# Minibinder variants against a Rhizobium DUF86 domain-containing protein

Target: MARDIQLIFDDILGMIDFIEETVAGRSREKVMMDLLTELGLQRAIEIVSEASRHIPEDLKRLTPEIEWQAIRAIGNILRHEYHRIADEIIWDTIIGDVAGLRSAIHKMRAQTKAA

Starting binder: HPLSREELKEVNIESLKEALEEAKRLAEEVKKATKPKEFNARALIFFGAVAEAMYIKERYGLDDPELDRLAEEIERILKEVEELVREERRRRRQ

Computed backbone of the complex, before any changes:
Amino acid sequence: MARDIQLIFDDILGMIDFIEETVAGRSREKVMMDLLTELGLQRAIEIVSEASRHIPEDLKRLTPEIEWQAIRAIGNILRHEYHRIADEIIWDTIIGDVAGLRSAIHKMRAQTKAA
Amino acid sequence: HPLSREELKEVNIESLKEALEEAKRLAEEVKKATKPKEFNARALIFFGAVAEAMYIKERYGLDDPELDRLAEEIERILKEVEELVREERRRRRQ
């Protein structure tokens, strides 16, 4: 449904904006020294992961450069506090590729508006 | 009809058996990764699958030797993949 999917895109793009603004080019070590910042980023990443579960497979196939299964898995890891070794990988995957994720969402939006 | 305690144990045993086989498969995919992005994606998929499996066992609070044995096997594979991640991150920092 076009309206519902646009809300999903808005949620993801909003969280990407929040992540970029919060990180502000700092290293993971610097950012994670502040508990409030760490919790805010964790929640933003959870929202991206949860929202991505609702993206139709047809749209995910348009953006094969994004490992959507890995994005979904992040939510499982964070919900169960299974985070020690995975935290750095989650950081690299989401925060390290916000530009790629943003681009993928815009591709999907263009397709849904053309239909 | 709600499941009996014994029926619930059987369902969870089957779930953990499936999770064990999936963990083995995913661990092999991590080992085959040749690029950092590929490695990261496969490691996340593996850790997510293990987290879900352990949540099922923990959530129901079942005390059963077969469930414990299956969880121990999954944890052994988990430790193997954790070491692969540590080695990969050390390599990248050099």

All structures and binding effects described here are computed, and none has been measured.

## The faces of binder helices 3 and 4

Mutant 1 changes binder isoleucine 45 to methionine in helix 3, and arginine 86 to phenylalanine and arginine 89 to tryptophan in helix 4. It underperforms the starting design in silico. Met45 and Phe86 keep their predecessors' contacts, but Trp89 gives up salt bridges to target Glu88 and Asp92, a possible cost.

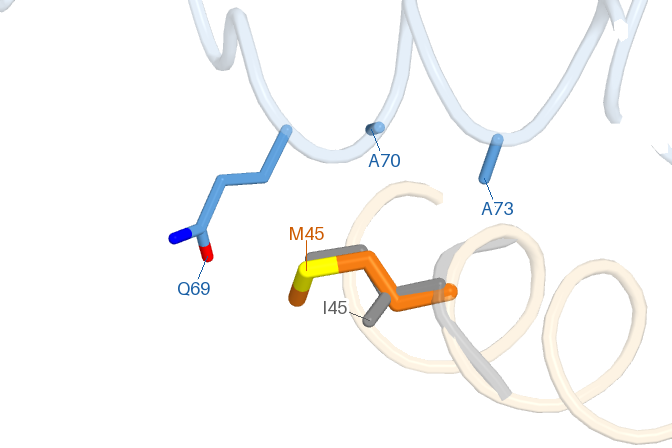
Isoleucine 45 to methionine near target Gln69 and Ala70, with the old side chain gray, the new one orange and target residues blue. In every panel, a dashed line is a polar contact in that particular model; a bond that most other predictions lack is treated as absent in the text.

Mutant 2, with asparagine 40 to aspartate in helix 3 and leucine 78 to threonine in helix 4, ranks better and becomes the parent for further swaps. Asp40 still rests on target Ile89 but brings a like charge near target Asp92. Thr78 loses leucine's contact with target Tyr82 and only grazes His83. These contacts do not explain the gain.

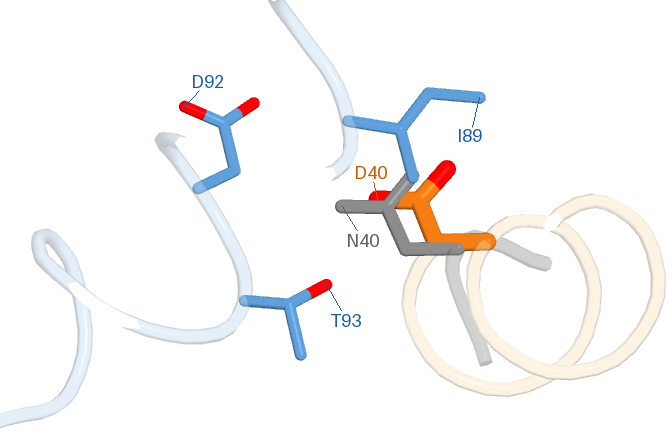
Asparagine 40 to aspartate beside target Ile89 and Asp92.

## The hydrophobic center and its neighbors

Mutant 3 swaps leucine 44 to tryptophan and valine 85 to leucine. It is predicted to bind far more weakly than the parent, and no reliable complex emerges. Leu44, in helix 3, nestles among target Ala70, Ile74, Ile89 and Thr93, while Val85, in helix 4, meets target Ile85 and Ile89. Enlarging both may overfill this nonpolar patch.

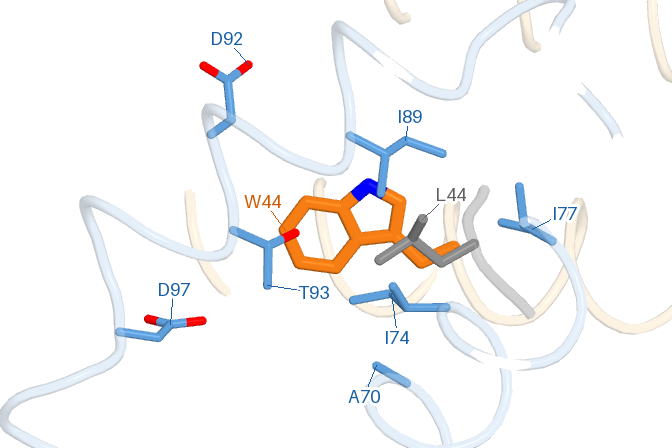
Leucine 44 to tryptophan among target Ala70, Ile74, Ile89 and Thr93.

Mutant 4 combines alanine 41 to threonine in helix 3 with glutamate 82 to tyrosine in helix 4, and ranks far worse. Thr41 adds target Ala70 to its Glu67 contact, and Tyr82 stays on target Ile85. Binder Ile45 and Arg86 lose touch with target Ala70 and Ile85, respectively, suggesting that the larger residues displace their neighbors.

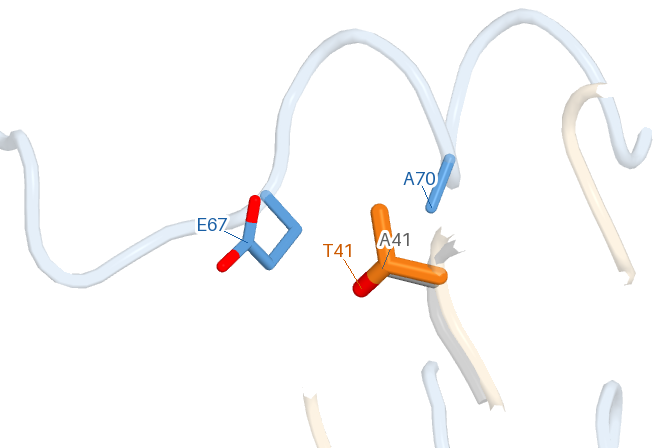
Alanine 41 to threonine beside target Glu67 and Ala70.

With phenylalanine 47 to leucine, alanine 51 to isoleucine and glutamate 82 to alanine, mutant 5 is expected to be a much weaker binder. Its placement is uncertain. In the parent's helix 3, Phe47 covers target Ile77, His83 and Ile85, and Ala51 lies against target His80 and Tyr82, where a branched side chain may not fit.

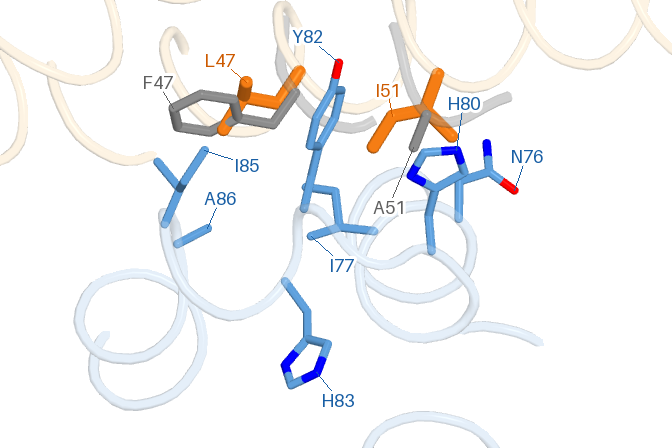
Alanine 51 to isoleucine and phenylalanine 47 to leucine near target Ile77, His80 and Ile85.

Mutant 6 takes isoleucine 45 to phenylalanine, methionine 54 to tryptophan and valine 85 to phenylalanine. The combination is computed to be highly unfavorable, with no dependable binding arrangement. Met54, in helix 3, has no consistent target partner, but the other two positions already touch the target, so rings there could hold the surfaces apart.

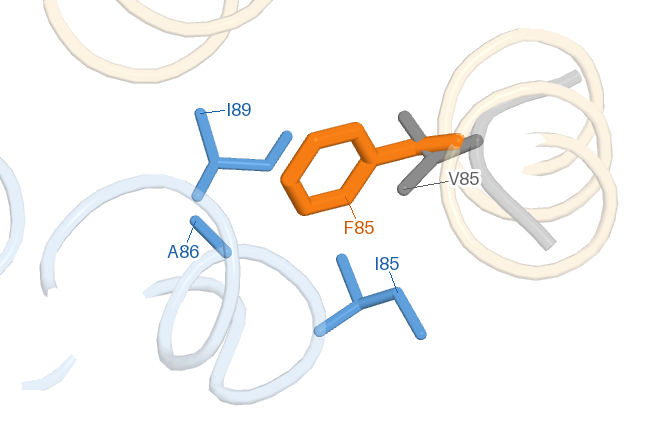
Valine 85 to phenylalanine, overlaid on the parent's pose, near target Ile85 and Ile89.

## The length of helix 3

Mutant 7 carries lysine 37 to histidine, alanine 43 to valine and tyrosine 55 to asparagine. It ranks about level with the parent, which is retained. His37 loses lysine's hydrogen bond to the target Glu65 backbone, and binder Glu52 loses one to target Asn76. Val43 sits more firmly on target Ile89, perhaps compensating, while Asn55 keeps the contact with target His80.

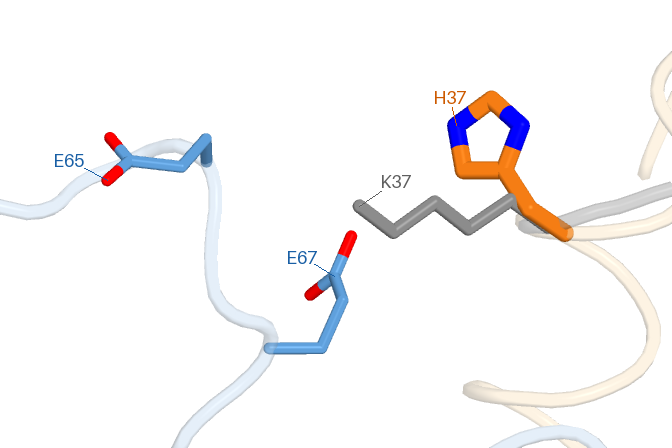
Lysine 37 to histidine near target Glu65 and Glu67.

In mutant 8, lysine 37 to tyrosine, alanine 51 to glutamine and threonine 78 to tyrosine together underperform by a wide margin in silico. The complex cannot be modeled convincingly. All three add bulk, and Gln51 may crowd target His80 and Tyr82, which alanine already reaches.

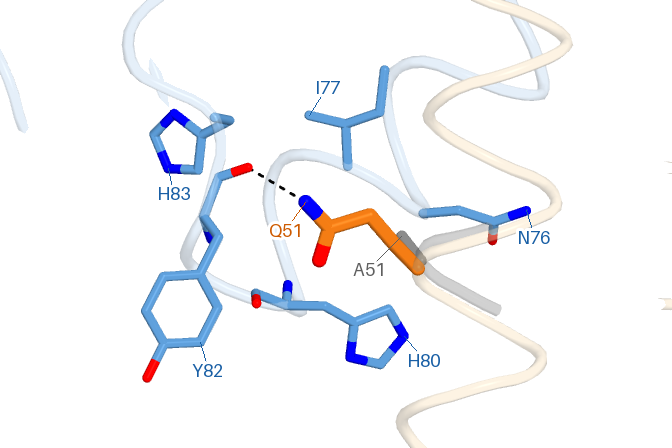
Alanine 51 to glutamine near target His80 and Tyr82.

Mutant 9 makes the swaps aspartate 40 to threonine, alanine 43 to lysine and leucine 44 to tryptophan, and ranks far worse. Lys43 forms salt bridges with target Glu88 and Asp92, but Thr40 leaves target Ile89. Trp44 exchanges target Thr93 for Ile77, Ile85 and Glu88, and binder Arg86 comes off target Ile85. The broader contact may reflect a ring too large for leucine's site.

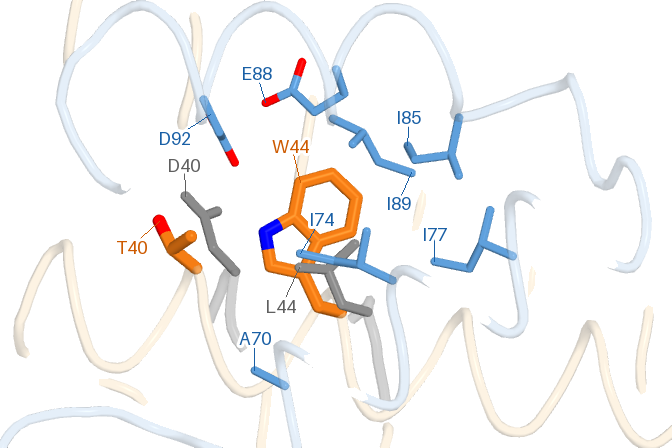
Leucine 44 to tryptophan and aspartate 40 to threonine near target Ile74, Ile89 and Asp92.

Mutant 10, bearing leucine 44 to alanine, isoleucine 45 to valine and tyrosine 55 to glutamate, is predicted to bind much more weakly. Ala44 retains only target Ala70, and Val45 only target Gln69. A new hydrogen bond from Glu55 to target His80 apparently cannot repay the lost nonpolar packing.

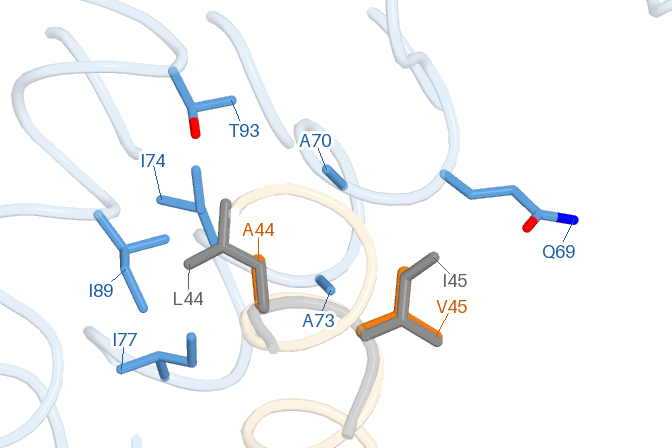
Leucine 44 to alanine and isoleucine 45 to valine near target Gln69, Ala70, Ile74 and Ile89.

Mutant 11 changes alanine 41 to tyrosine, alanine 43 to glutamate and phenylalanine 47 to tryptophan, and is computed to be unfavorable. Tyr41 gains target Ala70 and Thr93, Trp47 trades target His83 for Tyr82 and Arg84, and Glu43 merely skims the surface. Binder Val85 and Arg86 lose target Ile89 and Ile85, respectively, as though the rings lift helix 4 away.

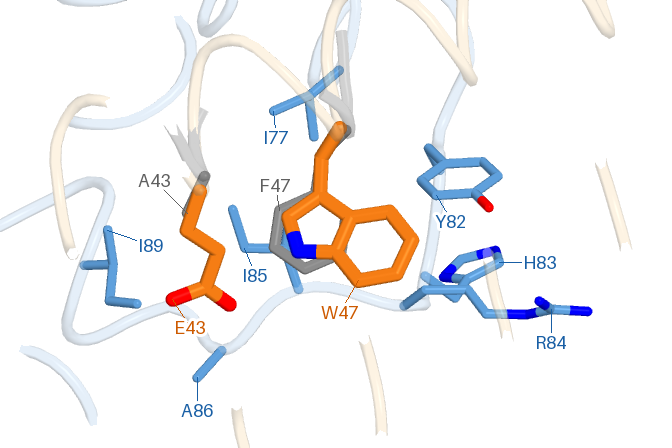
Phenylalanine 47 to tryptophan and alanine 43 to glutamate near target Ile77, Tyr82, Ile85 and Ile89.

## Helix 4 and the flanks of the interface

Mutant 12 pairs isoleucine 45 to valine with threonine 78 to arginine and ranks worse. Arg78 lies against target Tyr82 and hydrogen-bonds to it, while the shorter Val45 slips off target Ala70. Neither swap can be singled out as the cause.

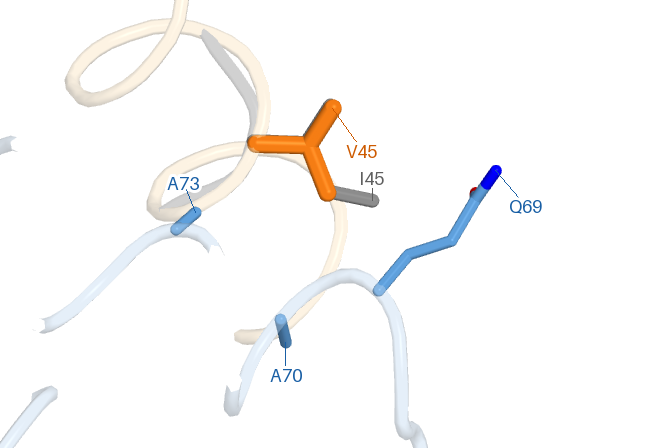
Isoleucine 45 to valine beside target Gln69 and Ala70.

Mutant 13, with tyrosine 55 to lysine and valine 85 to glutamine, is expected to be a weaker binder. Lys55 stays on target His80, but Gln85 keeps only Ile89 of its two target isoleucines, and its amide probably suits that nonpolar surface poorly. Binder Glu52 and Arg86 also lose their target contacts.

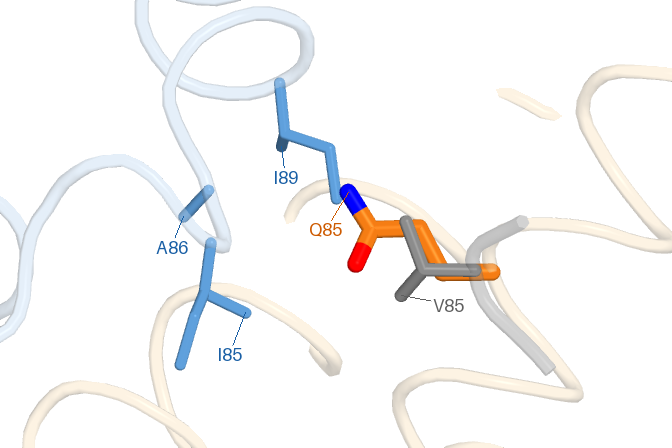
Valine 85 to glutamine beside target Ile85 and Ile89.

Mutant 14 introduces isoleucine 13 to proline, isoleucine 45 to valine and arginine 89 to methionine. It outperforms the parent in silico and replaces it. Position 13, in helix 2, has no stable target contact before or after, and Val45 here holds both target Gln69 and Ala70. Met89 loses the salt bridge to target Asp92 but stays against target Glu88 and Ile89. That bridge therefore seems dispensable, although the contacts leave the gain unexplained.

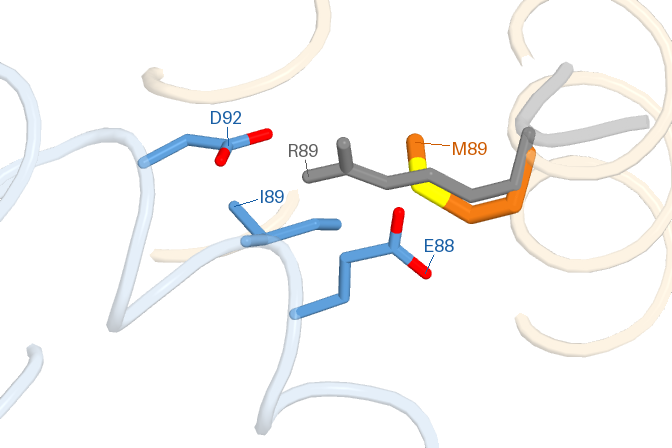
Arginine 89 to methionine near target Glu88, Ile89 and Asp92.

## Around target Asp92 and His80

Mutant 15 swaps aspartate 40 to isoleucine, arginine 86 to glycine and arginine 93 to lysine, and ranks worse than the new parent. Ile40 removes the like-charge pairing with target Asp92, and Lys93, in helix 4, preserves a salt bridge to target Glu88. Gly86 abandons target Ile85 and may loosen the helix. Binder Phe47 gains target Ile89, but Val45 loses target Ala70 and Glu52 its hydrogen bond.

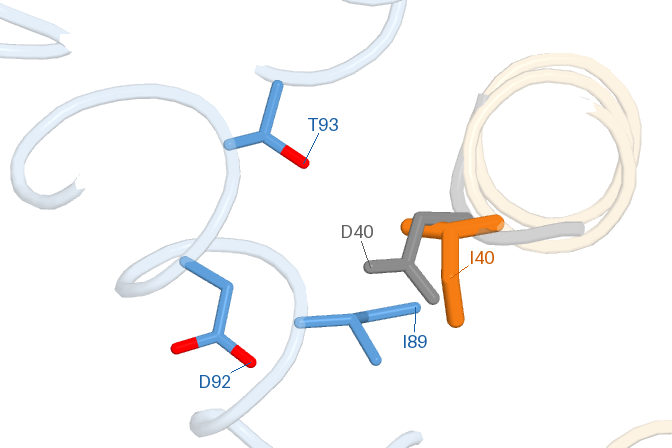
Aspartate 40 to isoleucine beside target Ile89 and Asp92.

For mutant 16, glutamate 7 to arginine, aspartate 40 to glutamate and alanine 51 to valine are computed to be strongly unfavorable. The charge reversal in helix 1 removes a salt bridge to target Arg53, and Glu40 presses against the like-charged target Asp92. Val51 leans on target His80 and Tyr82, while binder Val85 loses target Ile89. Both charge and crowding may contribute.

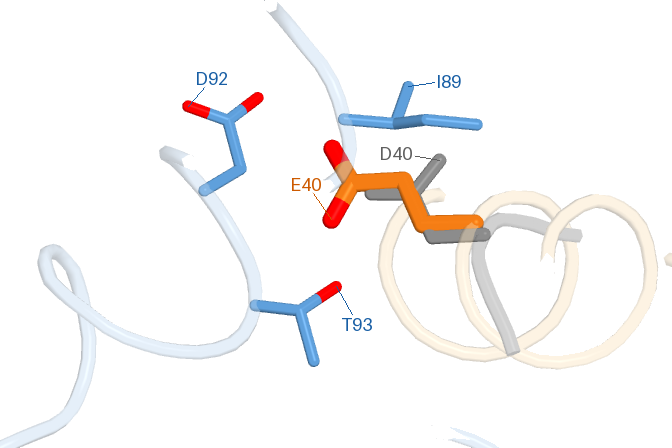
Aspartate 40 to glutamate near target Ile89 and Asp92.

Mutant 17 combines phenylalanine 47 to isoleucine, glutamate 52 to tyrosine and glutamate 82 to tyrosine. It is predicted to bind far more tightly, and all three swaps are kept. Ile47 holds target Ile77 and exchanges Ile85 for Glu81. In helix 3, Tyr52 lies against target Asn76 in place of a hydrogen bond. Binder Tyr82 stays on target Ile85, adds His83 and hydrogen-bonds to Glu81, while Leu44 gains target Ile77 and Ala51 settles onto target Glu81. Since mutant 4 also carries Tyr82, its value probably depends on context, perhaps on room left by the smaller Ile47.

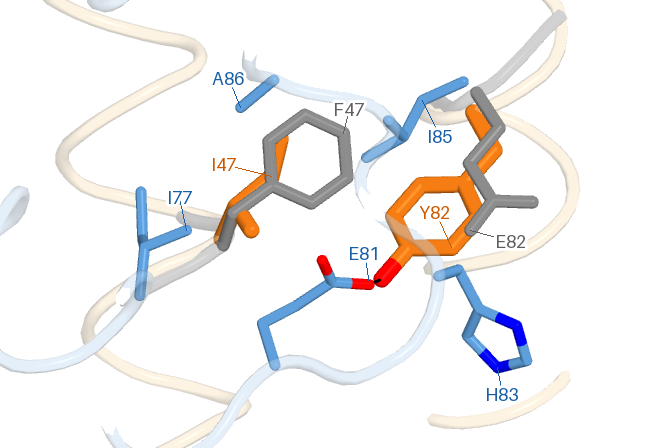
Phenylalanine 47 to isoleucine and glutamate 82 to tyrosine near target Ile77, Glu81, His83 and Ile85.

## The resulting interface

The best design is mutant 17, which also inherits the swaps of mutants 2 and 14. It ranks far better than the starting binder, and its interface is modeled with confidence.

Final binder: HPLSREELKEVNPESLKEALEEAKRLAEEVKKATKPKEFDARALVFIGAVAYAMYIKERYGLDDPELDRLAEEIERITKEVYELVREEMRRRRQ

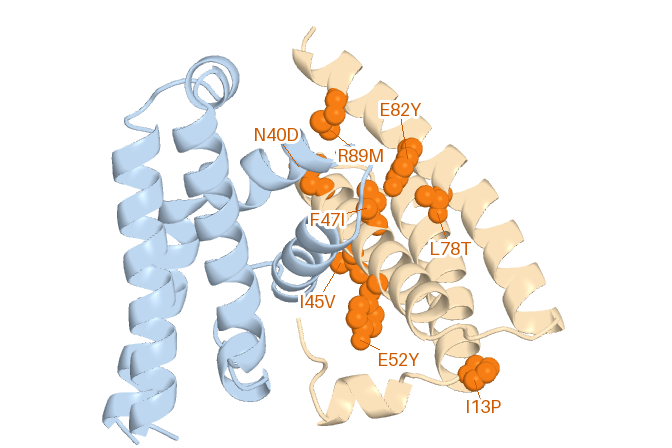
The final complex, with the target pale blue, the binder pale orange and side chains that differ from the start as orange spheres.

Because swaps always come in groups, each positional preference is an inference. The predictions favor moderately sized aliphatic residues at the center: binder Leu44 against target Ala70, Ile74, Ile77, Ile89 and Thr93, Ile47 on target Ile77, and Val85 on target Ile85 and Ile89. They also favor alanine at binder positions 41 and 51 and a compact branched residue at 45.

Around this center, the best model places binder tyrosines 52, 55 and 82 against target Asn76, His80 and the Glu81 to Ile85 loop, respectively, with Arg86 on target Ile85 and Met89 on target Glu88 and Ile89. Binder Glu7, Arg92 and Arg93 pair with target Arg53, Asp92 and Glu88, and Asp40 is tolerated despite the nearby negative charge.

The predictions disfavor combinations that enlarge binder positions 41, 44, 51 or 85, shrink Leu44, put glycine at 86 or reverse the charge at 7. Added salt bridges or hydrogen bonds do not rescue the mutants whose central packing is disturbed.